# Minibinder replacements against a CheY-like chemotaxis protein

The target is a CheY-like chemotaxis protein from Dichotomicrobium thermohalophilum.

Target sequence: MSKLAGRRILVAEDEYLIAMELRQEVEKTGAEILGPTASIDETLHLLRTAGSVDAALLDINLGGEMAYPVADALLERGIPIIFISGFGREGISDKYATAPLLDKPVVMQRLHACLDGVLGS

Starting binder: MPSLKEILEEPLTRAFIKILREIDREYAKVKRAGGDPEKEEALIELYRFYMRLYERMREIIEAL

The two are predicted to dock like this:
């Protein structure tokens, strides 16, 4: 099993229990979590101040707003995005078409597969 | 012709999403009220129970 020790993974998710579960699962891999953040502004601030970010788990609907400003900032920096959505790819722009998507409720086996996929290349 | 998998998967997934969201909403209310360790632990347990149930449901449907 690959380990993600030394990797830094941003989590942007405004629902408390989902964020808690994501944090625990990322930490099980040995990776460092950045966040979890609950809003677009908080996430953009973290991106400006946190140093390196190896991948991001991004809820497309963050705090009741579509998280496109965060997705654009991640794309501009070349940071791999894994989207989290309760509505499939509906509302996700074609410029993010290659980013993996995890449907809610997030099955943790699929989370690990996605992390390995974006970080193992 | 929709398969049994197609008929069951979407409604069940929506039901689980609603249940999990309601549990999270209650957790948020407890946190906003200043926290309550016993209620927090109970809501975490309930959330995890429904997540395990959802995962099992997914396995069963995928076998159809």
């Amino acid at each position: 099993m690959s380990k993600l020790a030394g990797r830094r993974i941003l989590v942007a998710e405004d629902e408390y229990l989902i964020a808690m579960e994501l944090r625990q699962e990322v930490e099980k891999t040995g990776a460092e979590i950045l966040g979890p953040t609950a809003s677009i502004d908080e996430t953009l601030h973290l991106l400006r101040t946190a140093g390196s970010v190896d991948a991001a788990l991004l809820d497309i609907n963050l705090g009741g707003e579509m998280a496109y400003p965060v997705a654009d900032a991640l794309l501009e920096r070349g940071i791999p995005i894994i989207f989290i959505s309760g509505f499939g790819r509906e509302g996700i722009s074609d410029k993010y078409a290659t980013a993996p998507l995890l449907d809610k409720p997030v099955v943790m086996q699929r989370l690990h597969a996605c992390l390995d996929g974006v970080l193992g290349s | 012709m929709p398969s049994l998998k197609e008929i069951l998967e979407e409604p069940l997934t929506r039901a689980f999403i609603k249940i999990l969201r309601e549990i999270d909403r209650e957790y948020a209310k407890v946190k906003r009220a200043g926290g309550d360790p016993e209620k927090e632990e109970a809501l975490i347990e309930l959330y995890r129970f429904y997540m395990r149930l959802y995962e099992r449901m997914r396995e069963i449907i995928e076998a159809l």

All structures and binding effects described here are computed, and none has been measured.

## Trial 1: I23V/I44A/R48A

The starting binder is the first template, the design to beat. Its I23 grazes target L17, I44 rests on target M20, and R48 forms a salt bridge with target E21 and a hydrogen bond with Q24. With all three shortened, the design ranks lower and has no reliable pose. Lost helix contacts are a plausible cause, though no single replacement can be blamed.

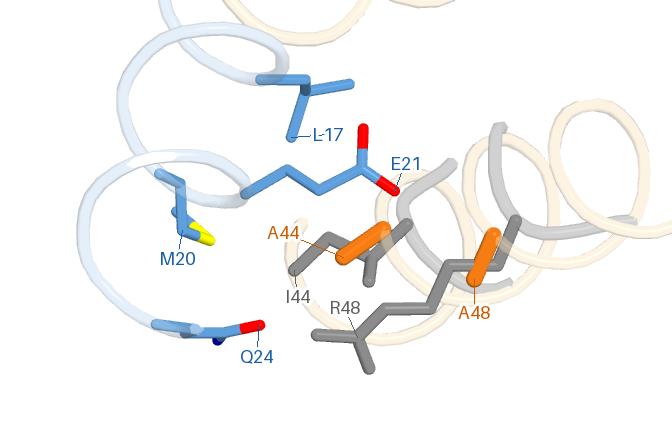
R48A and I44A near target L17, M20, E21 and Q24, with old side chains gray, new ones orange and target residues blue. The close-ups each come from a single predicted structure, whose polar contacts are dashed; the text follows the consensus of the predictions, so the two can differ.

## Trial 2: Y47Q

Binder Y47, on helix 2, lies against target L17 and E21. Glutamine here is predicted to be very harmful, leaving the binder's placement uncertain. A flexible amide probably cannot cover L17 as a broad ring does.

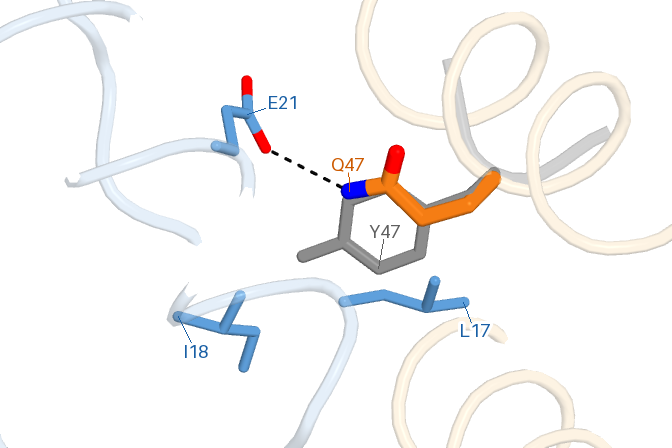
Y47Q with target L17, I18 and E21.

## Trial 3: L20W/I44W/Y47I

In the template, L20 touches target P105, I44 touches M20, and Y47 covers L17 and E21. The variant ranks far lower, with no dependable pose. The tryptophans may crowd the interface, or losing the ring at 47 may be enough.

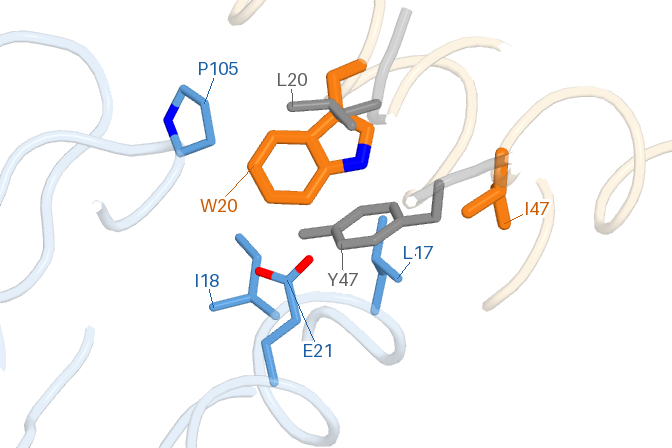
L20W and Y47I with target L17, I18, E21 and P105.

## Trial 4: D24N

Binder D24, on helix 1, nestles against target E15, Y16 and L17, hydrogen bonding to the backbone of Y16 and L17. Its charge sits close to the like charge of E15. The neutral amide ranks lower. N24 keeps only the contact and hydrogen bond with L17. A carboxylate suits the exposed backbone NH groups at the start of a helix, which likely outweighs repulsion from E15.

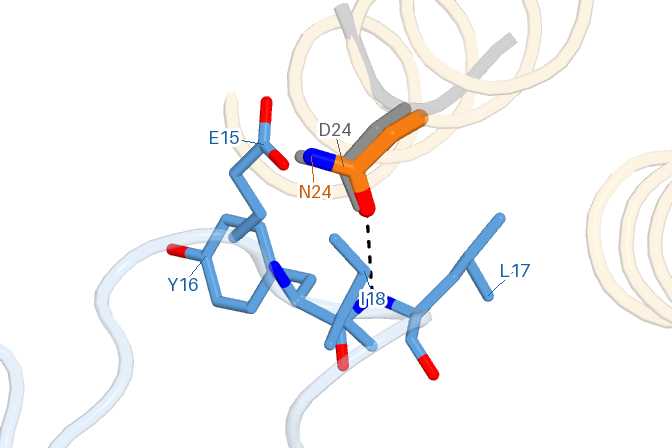
D24N with target E15, Y16, L17 and I18.

## Trial 5: L20V/R21H/A28V

Along binder helix 1, L20 meets target P105, R21 pairs with E15, and A28 sits against Y16. Replacing them together is predicted to be very harmful, and no convincing complex emerges. Valine is less favorable in helices than leucine or alanine and may also fit poorly, but the effects cannot be separated.

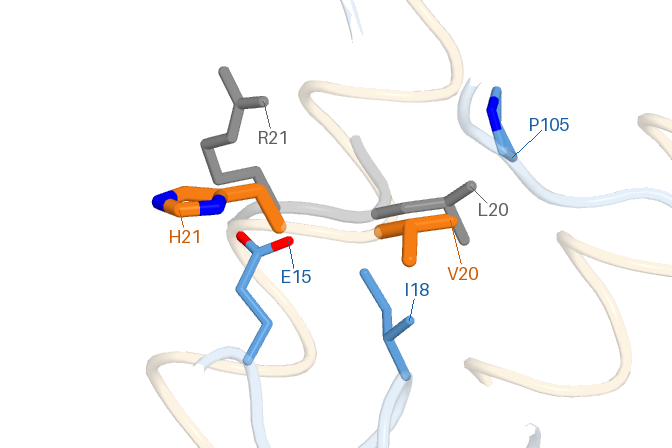
R21H and L20V with target E15, I18 and P105.

## Trial 6: I44F/Y47F/R48Y

These helix 2 residues face the target helix, with I44 at M20, Y47 at L17 and E21, and R48 at E21 and Q24. The all-aromatic set ranks lower and yields no trustworthy pose. Added bulk or the loss of the arginine's charge could be responsible.

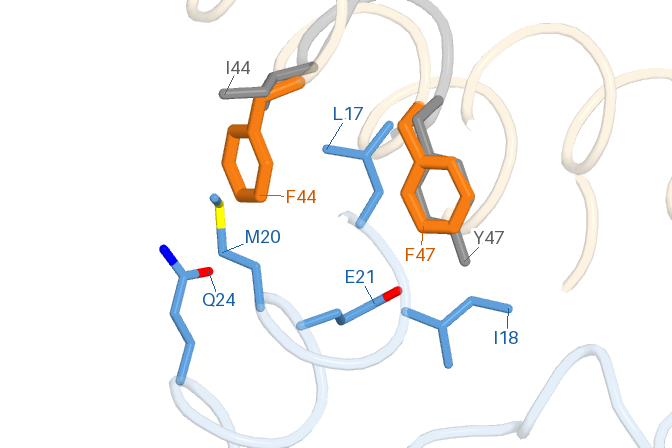
Y47F and I44F with target L17, I18, M20, E21 and Q24.

## Trial 7: R21K/I23V/L43A

Binder R21 forms a salt bridge with target E15, while I23 and L43 only brush L17. These replacements are predicted to be harmless, with no real gain, and the template stays. K21 only skims E15, and V23 and A43 remain marginal. Binder Y47 picks up target I18, while D24 loses its packing against L17. The E15 salt bridge appears dispensable.

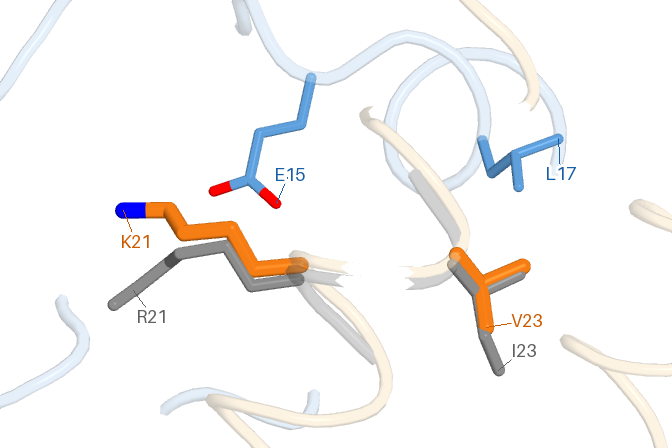
R21K and I23V with target E15 and L17.

## Trial 8: Y54R

Binder Y54, on helix 2, lies across P105 and V107 in a target loop. Arginine ranks far lower, and the binder has no well-defined position. A charged chain is probably a poor partner for this nonpolar patch.

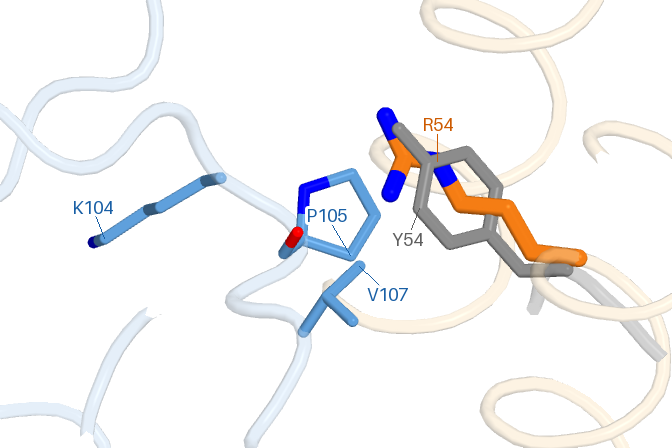
Y54R laid onto the earlier design's pose, with target K104, P105 and V107.

## Trial 9: Y54L

The same tyrosine over target P105 and V107 now becomes leucine. The prediction is that this is very harmful, again without a reliable pose. Hydrophobicity alone seems insufficient, as the patch likely needs the reach and flat face of a ring.

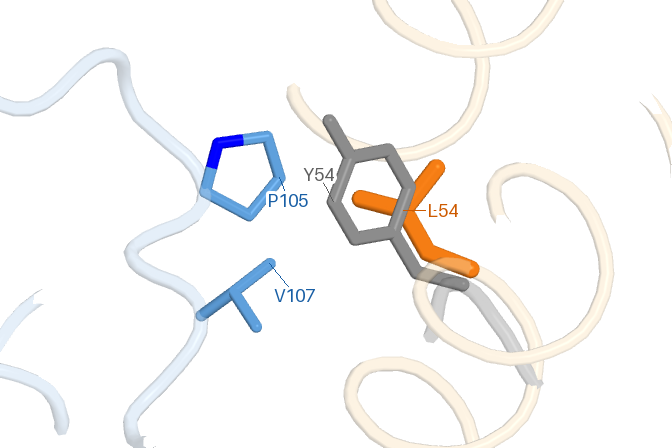
Y54L laid onto the earlier design's pose, with target P105 and V107.

## Trial 10: M51R

Binder M51, a turn earlier on helix 2, contacts target P105. The arginine variant ranks higher and becomes the template. R51 forms a salt bridge with target E21 and lies against M108. Binder D24 and E55 also gain hydrogen bonds to the backbone of target I18 and M108, respectively. A long side chain with a polar tip seems to suit this gap between the target's helix and loop.

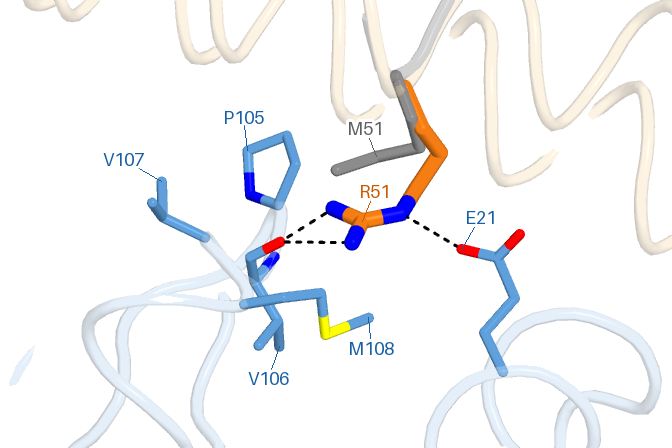
M51R with target E21, P105, V106, V107 and M108.

## Trial 11: I17E

On helix 1, binder I17 rests against target K104 and P105. Glutamate is predicted to be helpful and is carried forward. E17 keeps both contacts, and its charge may complement K104, although no salt bridge is modelled. Binder R14 gains hydrogen bonds to the backbone of target G86 and K104, binder K31 reaches Y16, and R21 loses its bridge to E15.

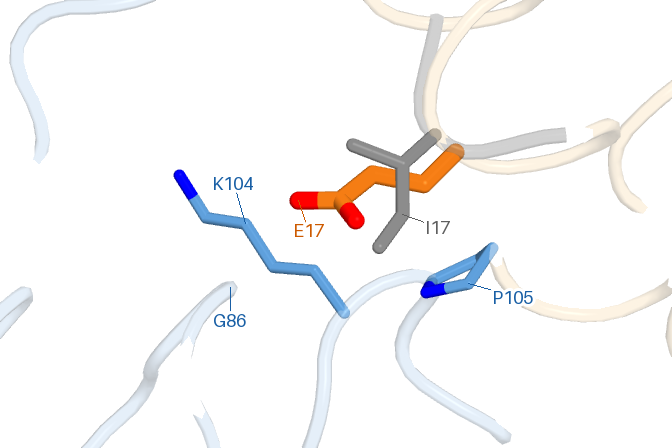
I17E with target G86, K104 and P105.

## Trial 12: T13N/Y54F/R58H

Binder T13 lightly touches target K104 and P105, Y54 covers P105 and V107, and R58 sits near the like charge of target R110. The combination ranks higher, so all three join the template. N13 grazes P105, F54 keeps the tyrosine's contacts, and H58 settles on V107. Binder R48 gains target M20, R51 trades its E21 bridge for a hydrogen bond to the V106 backbone, and R14 loses its backbone bonds. Keeping the ring while easing repulsion may explain the gain, but no replacement is isolated.

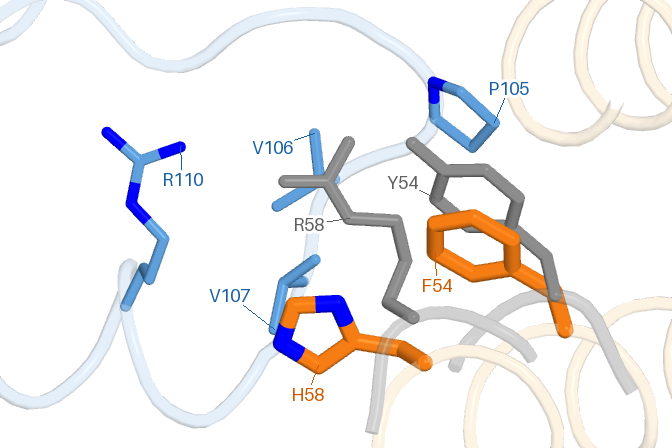
Y54F and R58H with target P105, V106, V107 and R110.

## Trial 13: F16H

Binder F16, on helix 1, makes only glancing contact with target P105. With histidine, the design ranks lower. H16 touches P105 just as lightly, so the contacts do not explain the drop.

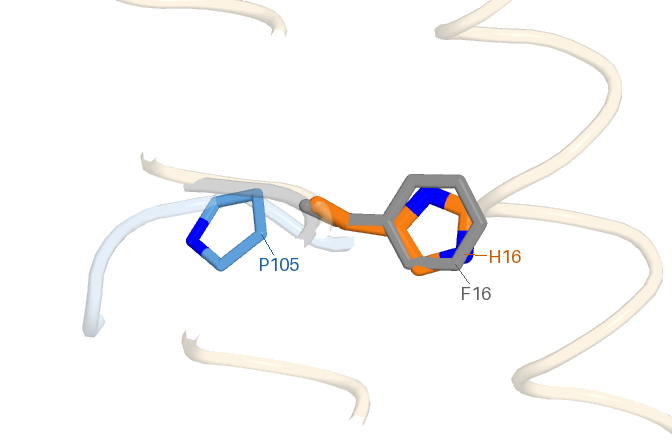
F16H with target P105.

## Trial 14: Y27F

Binder Y27 leans on target Y16 and L17. Removing its hydroxyl is predicted to be harmless but no improvement, and the template keeps tyrosine. F27 makes the same contacts, and binder R14 regains its bond to the target K104 backbone. The ring apparently does the work.

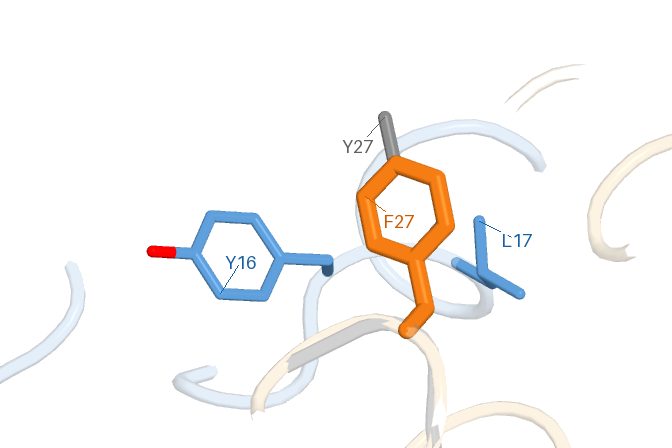
Y27F with target Y16 and L17.

## Trial 15: R21M/Y27R/K31L

In the template, R21 now only skims target E15, Y27 covers Y16 and L17, and K31 touches Y16. This set ranks far lower. M21 stays marginal and R27 still meets Y16 and L17, but L31 has no lasting contact. Binder A28 loses target Y16, D24 loses its I18 bond, and R48 loses M20. Binder E10 approaches the like charge of target D103, while R14 bonds to the K104 backbone. Poorer enclosure of Y16 may contribute, though the blame cannot be divided.

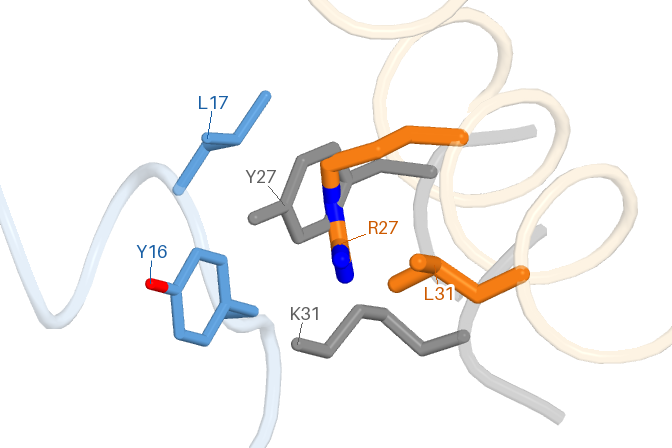
Y27R and K31L with target Y16 and L17.

## Trial 16: R51I

Binder R51 hydrogen bonds to the backbone of target V106. Isoleucine is predicted to be harmful. I51 has no consistent target contact, and a regained bond from binder R14 to the K104 backbone does not compensate. Isoleucine probably lacks the reach and, like the original methionine, offers no side-chain hydrogen bond donor.

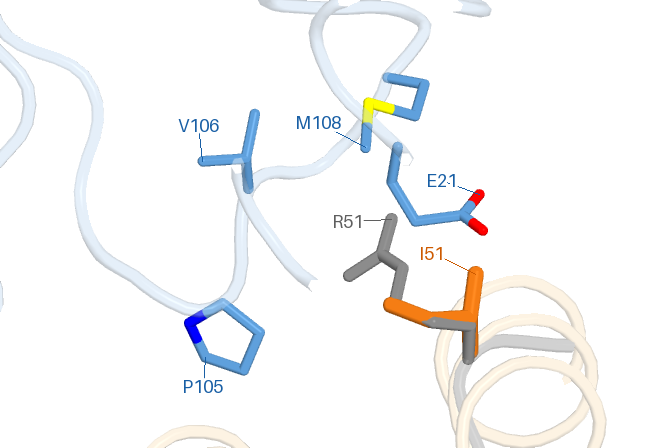
R51I with target E21, P105, V106 and M108.

## Trial 17: E55W

Binder E55, on helix 2, hydrogen bonds to the backbone of target M108. Tryptophan ranks lower. W55 merely brushes target Q109. Around target E21, binder R51 takes over the salt bridge from R48, and Y47 swaps packing for a hydrogen bond. R48 also leaves M20. The likely cost is the backbone bond, since tryptophan cannot act as the acceptor.

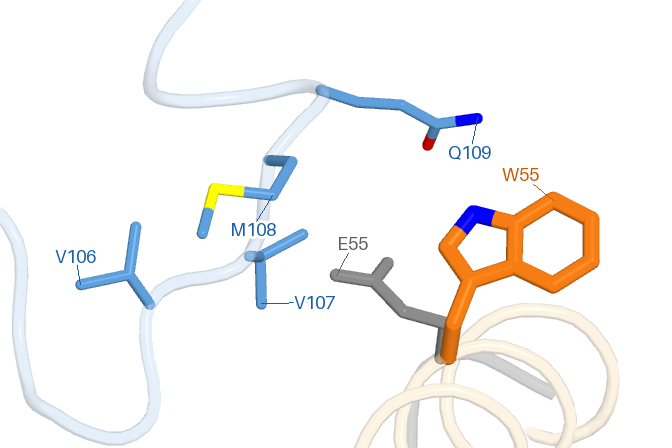
E55W with target V106, V107, M108 and Q109.

## The final design

The best design is the template from trial 12, carrying T13N/I17E/M51R/Y54F/R58H. It ranks far higher than the start, and its interface is predicted with confidence.

Final binder: MPSLKEILEEPLNRAFEKILREIDREYAKVKRAGGDPEKEEALIELYRFYRRLFERMHEIIEAL

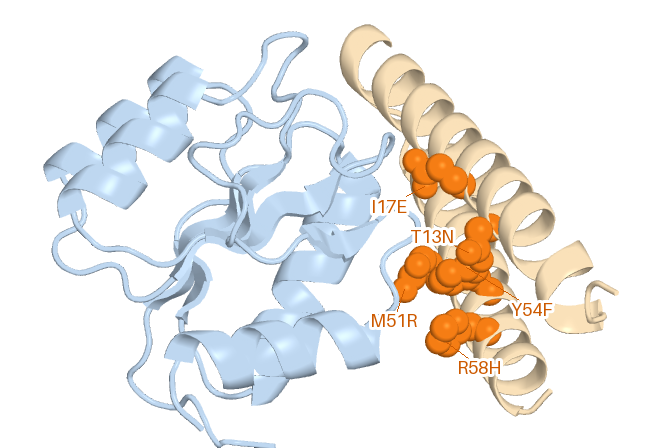
The whole final complex, with the target pale blue, the binder pale orange and side chains that differ from the start as orange spheres.

## What this target wants from a binder

Against the target helix from Y16 to Q24, the predictions favor aspartate at binder position 24 to cap the backbone, tyrosine at 47 and an aromatic ring at 27. Binder A28, K31, I44 and R48 complete this face, although they are only ever replaced in groups.

Along the target stretch from K104 to M108, they favor glutamate at binder position 17 and a ring at 54, with L20 and H58 adding contacts. Arginine at 51 and glutamate at 55 supply hydrogen bonds to the target backbone. Binder positions 21, 23 and 43 tolerate the modest changes tried.

The predictions argue against removing the rings at 47 or 54, neutralizing D24, putting histidine at 16, or exchanging the backbone-binding side chains at 51 and 55 for hydrophobic ones.